Varying a minibinder against a DNA alkylation repair protein

The target is a DNA alkylation repair protein from a Dehalococcoidia bacterium. Its binding site is mostly helical, with many arginines and lysines alongside aromatic and other nonpolar side chains.

Target sequence: MSIEAIAAEIERELRAQGNPRVGLGQKADREKHIPDPPGPRIKLEYLGARVPVVRSTTKAALRAHPVKERGELVALAERLWDAGVYDLRLAAIDALRVRIELLEAGDLETLERFVREAQTWALLDTLSISVLGPLVERYPQLVATLDRWAEDEDFWVRRQAMLSLLPALRRGGGDFERFAGYADTMLEEREFFIRKVIGWVLREVSKKRPELVVEWLAPRTGRASGVTFREAVKYLPAEEKARLTAAFREGRPA

The binder has 64 residues and three helices.

Starting sequence: YTEEEELMLELYRLFKDLSYIVSNSGNKELEELFEKIEKVHDKVMAGVKKNDFAEELEFELSFF

The two are predicted to dock like this:
């Protein structure tokens, strides 16, 4: 079956299962508080398929019609992504996740396009956690791209540089020093989504390696926003959390 | 989803909205109140059964 036919099947199935009222709620949630993009805002149709339905539909289609080559997988993902439908963009990301073993370092060019077009956490988070992070783990040379992204004018791109490091970091490994450098550079940004991602990654790191988070955060309590700080200390030992919180409240390094 | 599950989803979306508002306020007292609300929210989430609803909710949690 051609990738056009597979994409059409996924679209047909999701349209049949979508609920327009659910779609309105999803649109309101996924687009709320999103700053205007540097270019035009991309408008997407929301079919109202629930996330488990999108994932199961995509998986079933790939099981029934196996995609065996990298180029076909990427073409399928691009076809789904370019349909102008939110639910199909989720399906594109999920198709890449399910067959991630087919992807190679050069596919980052397509993924960067997706990063720049997504314009919402709802697509960007799963793109980084399910695809970009694993790909960078497999192809360490791709960290050069993350370094470039960390200096991009688009805050979504800068955010994804940090978030793509999360999958390895939350497992107790990964490149904490690279994340820490990005986070230090962006620590004082006022953009909510930047403040939140820094806190999110620190929180996850702290679950297995609280000492890394304490060490990094202590000199920075005077610079961290409230949301970043609150997330970062959430699971720290009570004594360390209390000490850092006192410094944060006074606006000074601990 | 059940009526209860739909209400939990709506509550969680309000929780995300509140997090955004509190962050933009710069008010440390509001941040402390939000932390208490978050602890209650986390207990509710820990009780959610592993099913399609939990997967839906975890997707929306990626924002946090």
């Amino acid at each position: 079956m051609s990738i056009e036919a597979i994409a059409a099947e996924i679209e047909r199935e999701l349209r049949a299962q979508g609920n327009p009222r659910v779609g309105l709620g999803q649109k309101a949630d996924r687009e709320k508080h999103i700053p205007d993009p540097p270019g035009p805002r991309i408008k997407l149709e929301y079919l109202g398929a629930r996330v488990p339905v999108v994932r199961s539909t995509t998986k079933a289609a790939l099981r029934a019609h196996p995609v065996k080559e990298r180029g076909e997988l990427v073409a399928l993902a691009e076809r789904l992504w370019d349909a102008g439908v939110y639910d199909l963009r989720l399906a594109a990301i999920d198709a890449l996740r399910v067959r991630i073993e087919l992807l190679e370092a050069g596919d980052l060019e397509t993924l960067e396009r997706f990063v720049r077009e997504a314009q919402t956490w709802a697509l960007l988070d799963t793109l980084s956690i399910s695809v970009l992070g694993p790909l960078v783990e497999r192809y360490p040379q791709l960290v050069a791209t993350l370094d470039r992204w960390a200096e991009d004018e688009d805050f979504w791109v800068r955010r994804q540089a940090m978030l793509s490091l999360l999958p390895a970091l939350r497992r107790g490994g990964g490149d904490f020093e690279r994340f820490a450098g990005y986070a230090d550079t962006m620590l004082e940004e006022r953009e909510f989504f930047i403040r939140k991602v820094i806190g999110w990654v620190l929180r996850e790191v702290s679950k297995k390696r609280p000492e890394l988070v304490v060490e990094w955060l202590a000199p920075r309590t005077g610079r961290a926003s409230g949301v970043t700080f609150r997330e970062a200390v959430k699971y720290l030992p009570a004594e360390e959390k209390a000490r850092l919180t006192a410094a944060f409240r006074e606006g000074r390094p601990a | 989803y059940t009526e209860e599950e739909e209400l939990m989803l709506e509550l969680y979306r309000l929780f995300k909205d509140l997090s955004y508002i509190v962050s933009n306020s710069g008010n440390k007292e509001l941040e402390e109140l939000f932390e208490k609300i978050e602890k209650v929210h986390d207990k509710v989430m820990a009780g959610v059964k592993k099913n399609d609803f939990a997967e839906e909710l975890e997707f929306e949690l990626s924002f946090f």

The structures and outcomes here all come from computer prediction, so treat them as plausible estimates rather than measurements. Each trial makes one or more mutations in the current lead, the best binder so far, and compares the variant with it.

Trial 1. What does E55Q do? In the binder's third helix, E55 rests against target P52 and forms a salt bridge with target R55.

Prediction: The score is essentially unchanged, and the starting design remains the current lead. Glutamine keeps the P52 contact and hydrogen bonds to R55, although binder S62 loses its hydrogen bond to target D125. A neutral polar partner seems enough for R55.

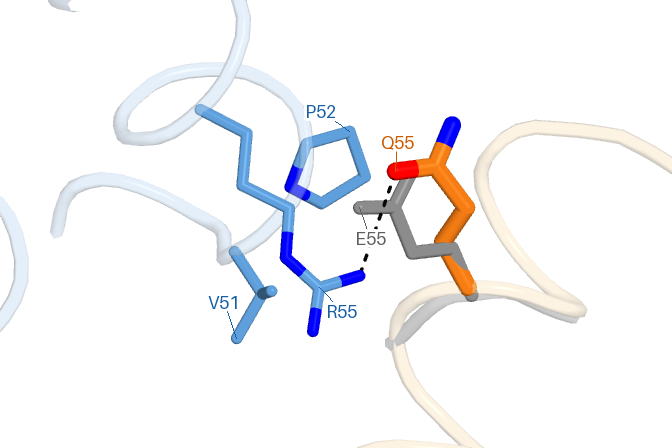
E55Q near target V51, P52 and R55, with the old side chain in gray, the new one in orange and target residues in blue. Each close-up shows one of several predicted models, with close polar atoms joined by dashes; the text counts only contacts that most of the models share.

Trial 2. How does Y20L fare? This first-helix tyrosine lies against target H33 and F192.

Prediction: The variant is superior by the score and becomes the current lead. Leucine keeps F192 and lets go of H33, while binder E56 gains a salt bridge with target R50. The smaller side chain may let the binder settle differently.

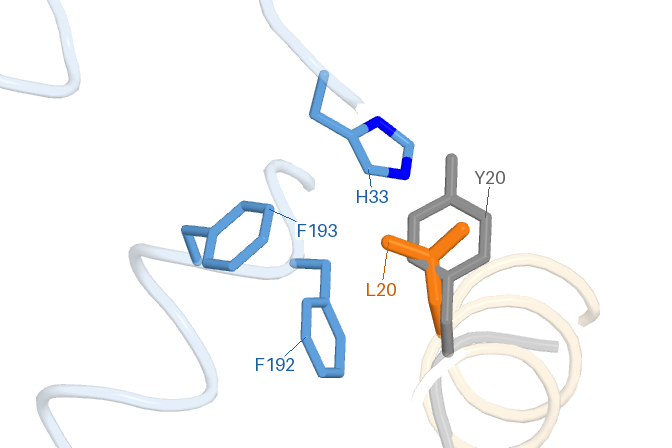
Y20L with target H33, F192 and F193.

Trial 3. What happens with S62E? Near the end of the third helix, serine touches target W121 and hydrogen bonds to target D125.

Prediction: This one is inferior by the score and is set aside. Glutamate trades those partners for target I129 and W200. In this setting its charge sits beside nonpolar groups without a salt bridge, which probably explains the cost.

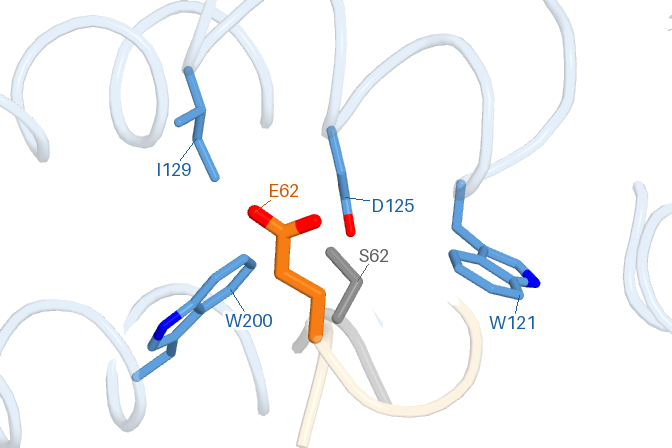
S62E among target W121, D125, I129 and W200.

Trial 4. What is the effect of F59L? The third-helix phenylalanine nestles among target V51, L90, W121 and A122.

Prediction: Leucine is far inferior by the score, so F59 stays. Of those target residues, it reaches only V51. Both side chains are hydrophobic, but this patch seems to need the breadth of a ring.

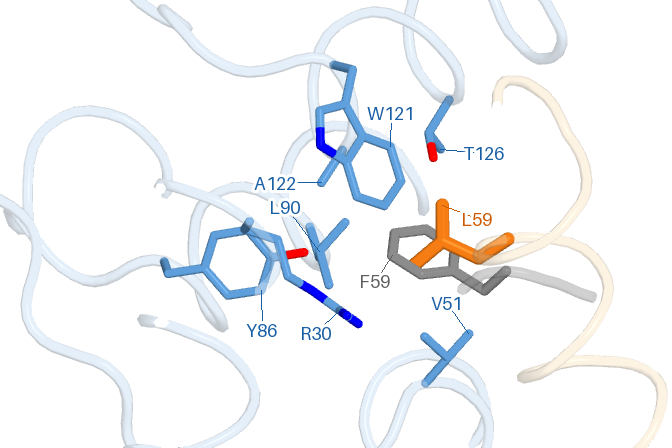
F59L with target residues including V51, L90, W121 and A122.

Trial 5. How do L20F, E55W, F59M and E60L work together? Binder L20 touches target F192, and F59 occupies its nonpolar patch. In the same helix as F59, E55 and E60 pair with target R55 and R30, respectively.

Prediction: By the score, the combination is far inferior, and none of it is kept. F20 meets target H33 and F192, W55 lies along target V51, P52 and R55, and L60 touches target W121. Both salt bridges vanish, and M59 retains only V51. That echoes F59L and makes position 59 a likely culprit, though the effects cannot be separated.

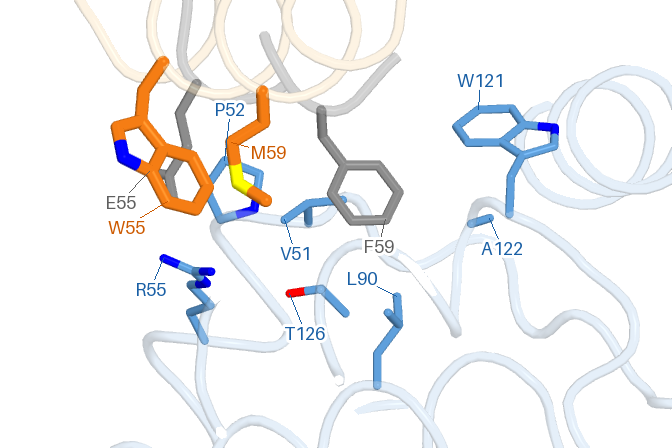
F59M and E55W with target V51, P52, R55, L90 and W121.

Trial 6. What about L20A, which cuts the leucine beside target F192 down to a methyl group?

Prediction: Alanine is superior by the score and is carried forward. It touches target I34 as well as F192. Binder D17 and I21 also reach I34, and binder N24 hydrogen bonds to its backbone. Less bulk plausibly lets the first helix approach this stretch of the target.

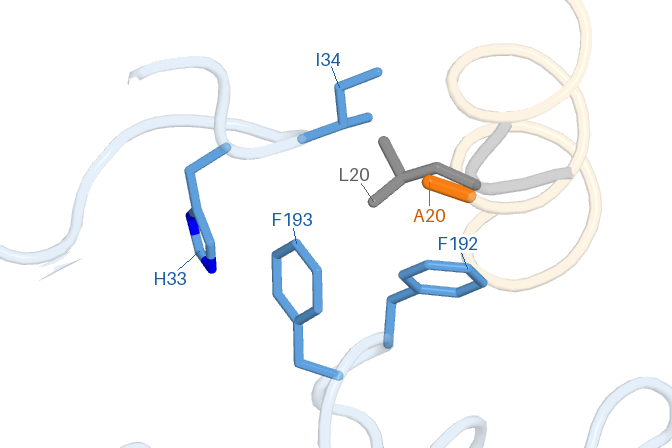
L20A beside target H33, I34, F192 and F193.

Trial 7. What comes of combining Y12V, S19E, A20Y and N51S? In the first helix, S19 touches target F192, and A20 touches target I34 and F192. Neither Y12, in that helix, nor N51, in a binder loop, has a consistent target contact.

Prediction: The set is superior by the score, and all four mutations enter the current lead. E19 lies against target F192, K196 and V227 and forms salt bridges with target K196 and R230, despite the target's acidic E231 nearby. Y20 returns to target H33 and F192. The new salt bridges are an appealing explanation, since smaller residues did better at position 20 before, but no mutation is isolated here.

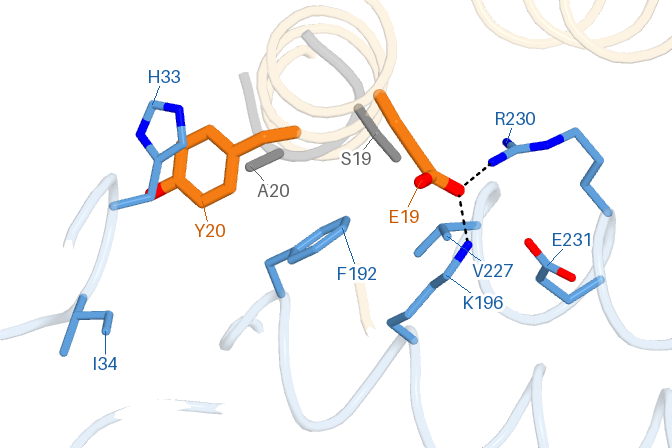
S19E and A20Y with target H33, F192, K196, V227 and R230.

Trial 8. How does the design respond to E31I? This second-helix glutamate sits against target G226 and pairs with target R230.

Prediction: The result is far inferior by the score, and E31 is retained. Isoleucine finds no lasting partner, while binder S23 loses its contacts with target R195 and V227. The glutamate probably anchors the second helix and helps position the first.

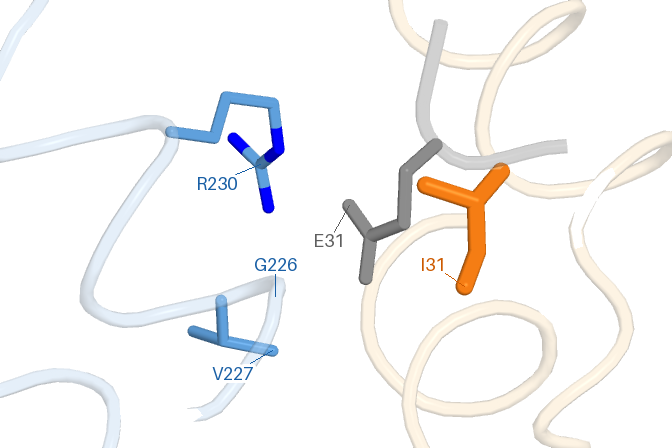
E31I near target G226, V227 and R230.

Trial 9. What does Y1F change? The binder's opening residue leans on target R50.

Prediction: The two are comparable by the score, so Y1 stays. Phenylalanine makes the same contact, suggesting that the tyrosine hydroxyl adds little.

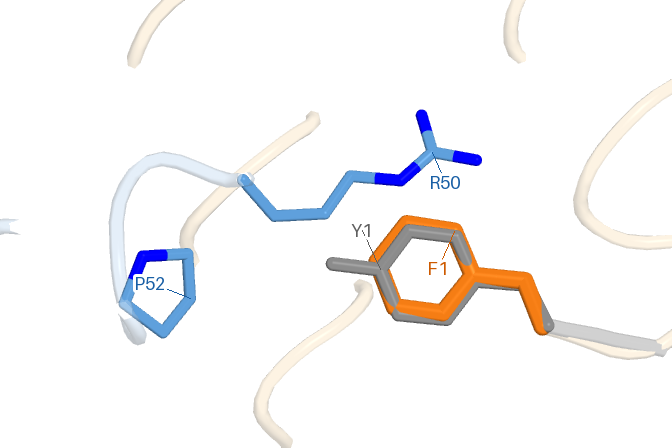
Y1F beside target R50 and P52.

Trial 10. What does S62E do in the current lead? Here the serine only grazes target W200.

Prediction: This time glutamate is superior by the score, and it is kept. It forms a salt bridge with target R170. Compared with trial 3, serine has less to give up and glutamate finds a positive partner, which may explain the reversal.

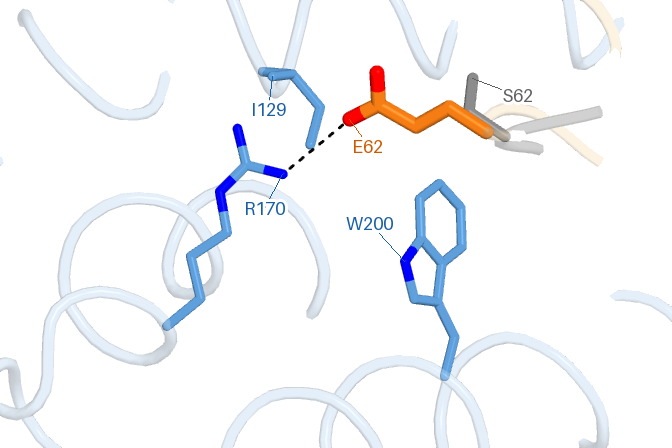
S62E with target I129, R170 and W200.

Trial 11. How does R13Y compare? This first-helix arginine contacts target D29 and hydrogen bonds to the backbone of target G25, but sits near the target's positive R30.

Prediction: The score hardly moves, and R13 remains. Tyrosine keeps the D29 contact while shedding both the hydrogen bond and the like-charge encounter, changes that may offset each other.

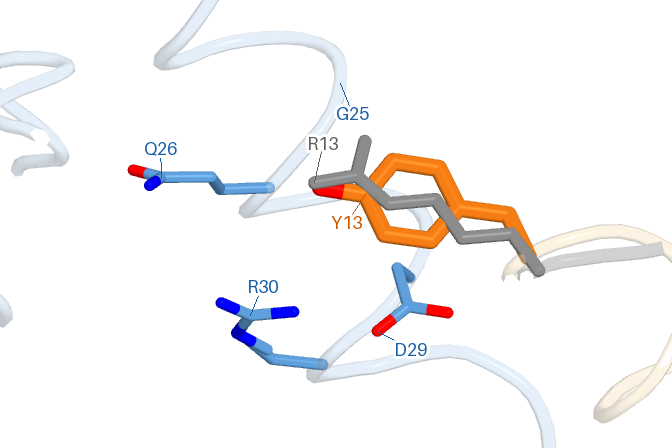
R13Y near target G25, Q26, D29 and R30.

Trial 12. What follows from Y1F, R13Y, K16R and F63G together? Y1 touches target R50, while R13 and its first-helix neighbor K16 engage target D29. In the binder's tail, F63 contacts target W121, D125, T126, I129 and W200.

Prediction: The variant is about level by the score and is not adopted. F1 keeps R50, Y13 and R16 keep D29, and R16 adds W121. Glycine only brushes the site that the ring occupied. The contacts do not explain why so large a loss is tolerated, and compensation by the other mutations remains possible.

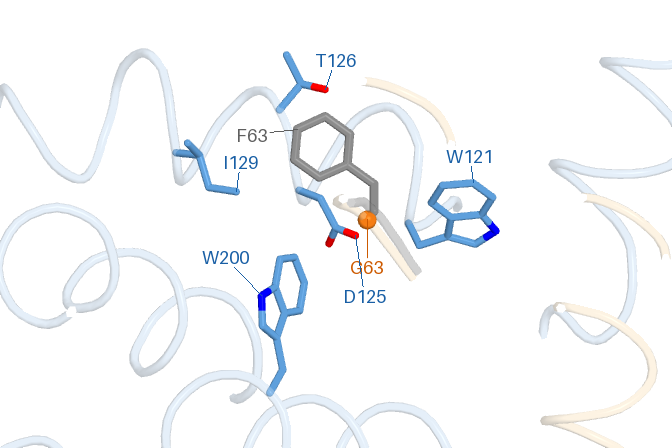
F63G among target W121, D125, T126, I129 and W200.

Trial 13. What is the outcome of E32N? In the second helix, E32 makes a salt bridge with target R249.

Prediction: Neither version is clearly superior by the score, so E32 stays. Asparagine makes only marginal contact with R249, which suggests that this salt bridge is dispensable.

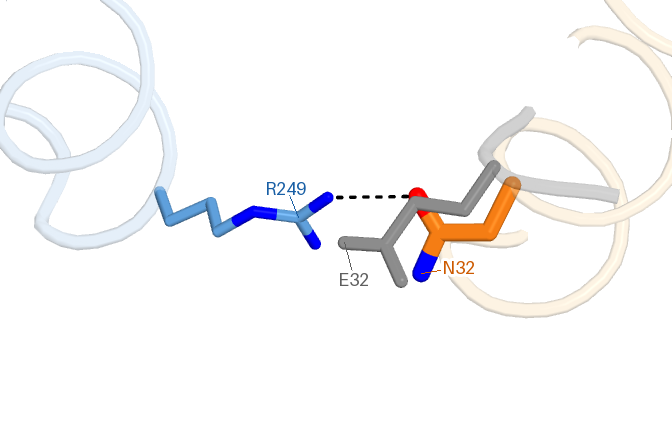
E32N beside target R249.

Trial 14. What happens when E55D shortens the acid that meets target P52 and R55?

Prediction: The score is much the same, and the current lead stands. Aspartate loses the salt bridge and scarcely reaches P52. As with E55Q, pairing charges with R55 appears to matter little.

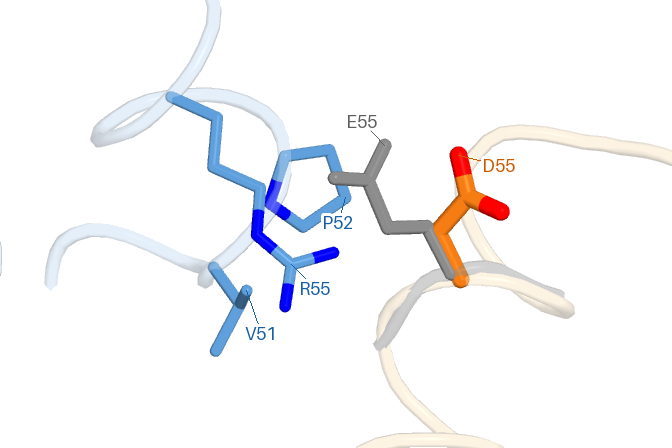
E55D with target V51, P52 and R55.

Trial 15. How does D42W turn out? The second-helix aspartate forms a salt bridge with target K234.

Prediction: Tryptophan is inferior by the score and is dropped. It makes no stable target contact, and binder E38 no longer presses against K234. The mutation apparently gives up a useful charge pair without finding a surface for the ring.

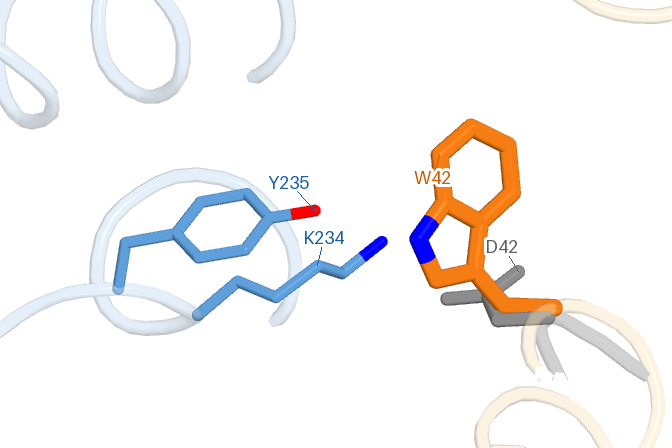
D42W near target K234 and Y235.

Trial 16. What about R13M, replacing the arginine next to target G25, D29 and R30?

Prediction: Methionine roughly ties with arginine by the score and is not carried forward. Like tyrosine, it keeps only the D29 contact. The position seems to accept quite different side chains.

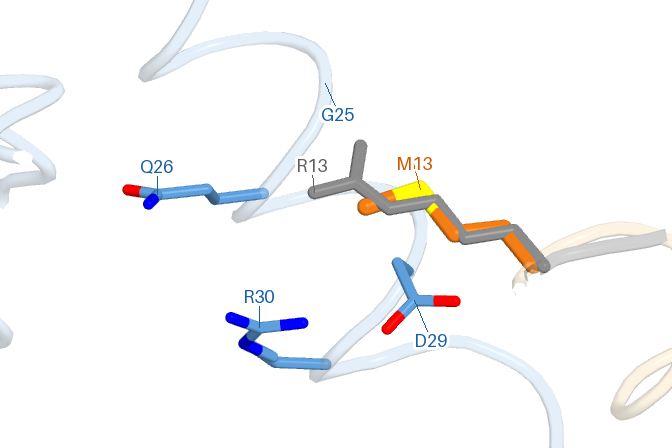
R13M with target G25, Q26, D29 and R30.

Trial 17. What does E56D do? This third-helix glutamate lies against target R50, pairs with its charge and hydrogen bonds to the backbone of target V51.

Prediction: There is little difference in the score, so E56 remains. Aspartate preserves the salt bridge and touches target P52, but loses the hydrogen bond. Either acid appears adequate here.

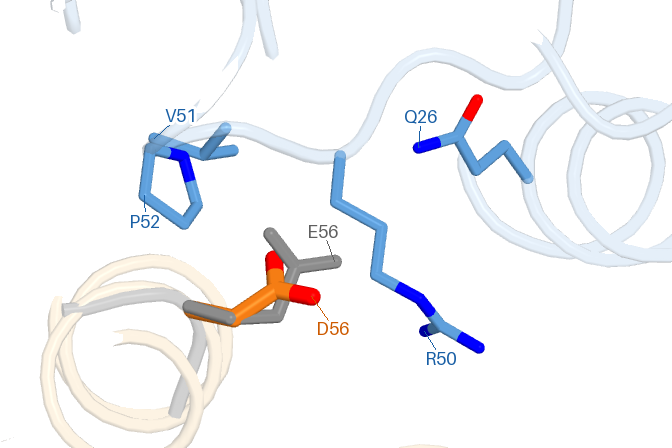
E56D near target Q26, R50, V51 and P52.

Trial 18. How does K16R perform alone? The lysine forms a salt bridge with target D29, close to target R30.

Prediction: It is on a par with the current lead by the score, and K16 stays. Arginine keeps both the attraction to D29 and the like charge near R30. It also touches target W121, evidently without much net benefit.

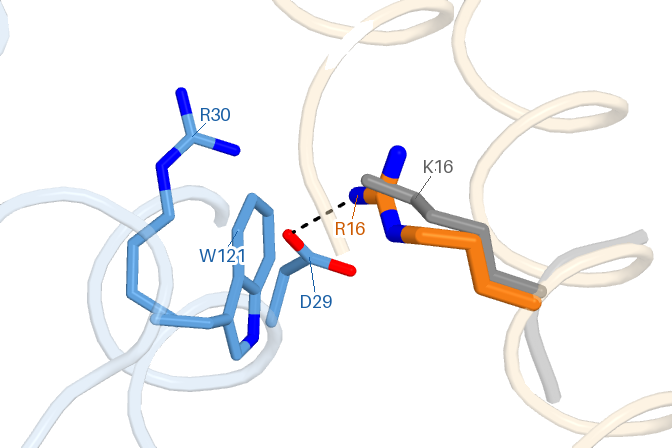
K16R beside target D29, R30 and W121.

The best design overall is the one from trial 10, which is far superior to the start by the score and has a confidently predicted interface. It carries Y12V, S19E, N51S and S62E, with position 20 back at tyrosine.

Final sequence: YTEEEELMLELVRLFKDLEYIVSNSGNKELEELFEKIEKVHDKVMAGVKKSDFAEELEFELEFF

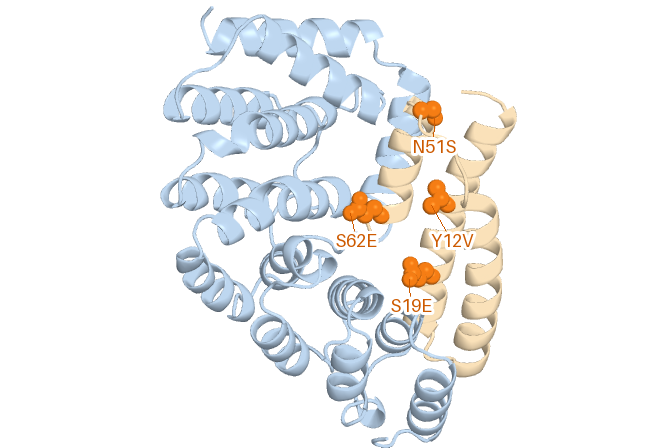
The final complex, with the target in pale blue, the binder in pale orange and side chains that differ from the start as orange spheres.

What does this target want from a binder? The predictions favor acids facing its basic residues. The strongest case is binder E31 at target R230, followed by D42 at target K234. Large hydrophobic replacements at these positions lose contact and are best avoided. Binder E19, paired with target K196 and R230, fits the pattern, though it was tested only in combination. Glutamate at binder position 62 is favored when it reaches target R170 and disfavored when it meets only nonpolar neighbors.

The predictions also favor phenylalanine at binder position 59, against the patch around target V51 and A122. Leucine is a poor substitute, and methionine loses the same contacts. At binder position 20, beside target F192, single mutations favor smaller nonpolar side chains, although the best design accommodates tyrosine.

Binder positions 1, 13, 16, 32, 55 and 56 tolerate the single mutations tried, and even the ring of F63 can go in one combination. Predicted binding therefore seems to depend most on keeping the ring at position 59 and the acids that face target R230, K234 and R170.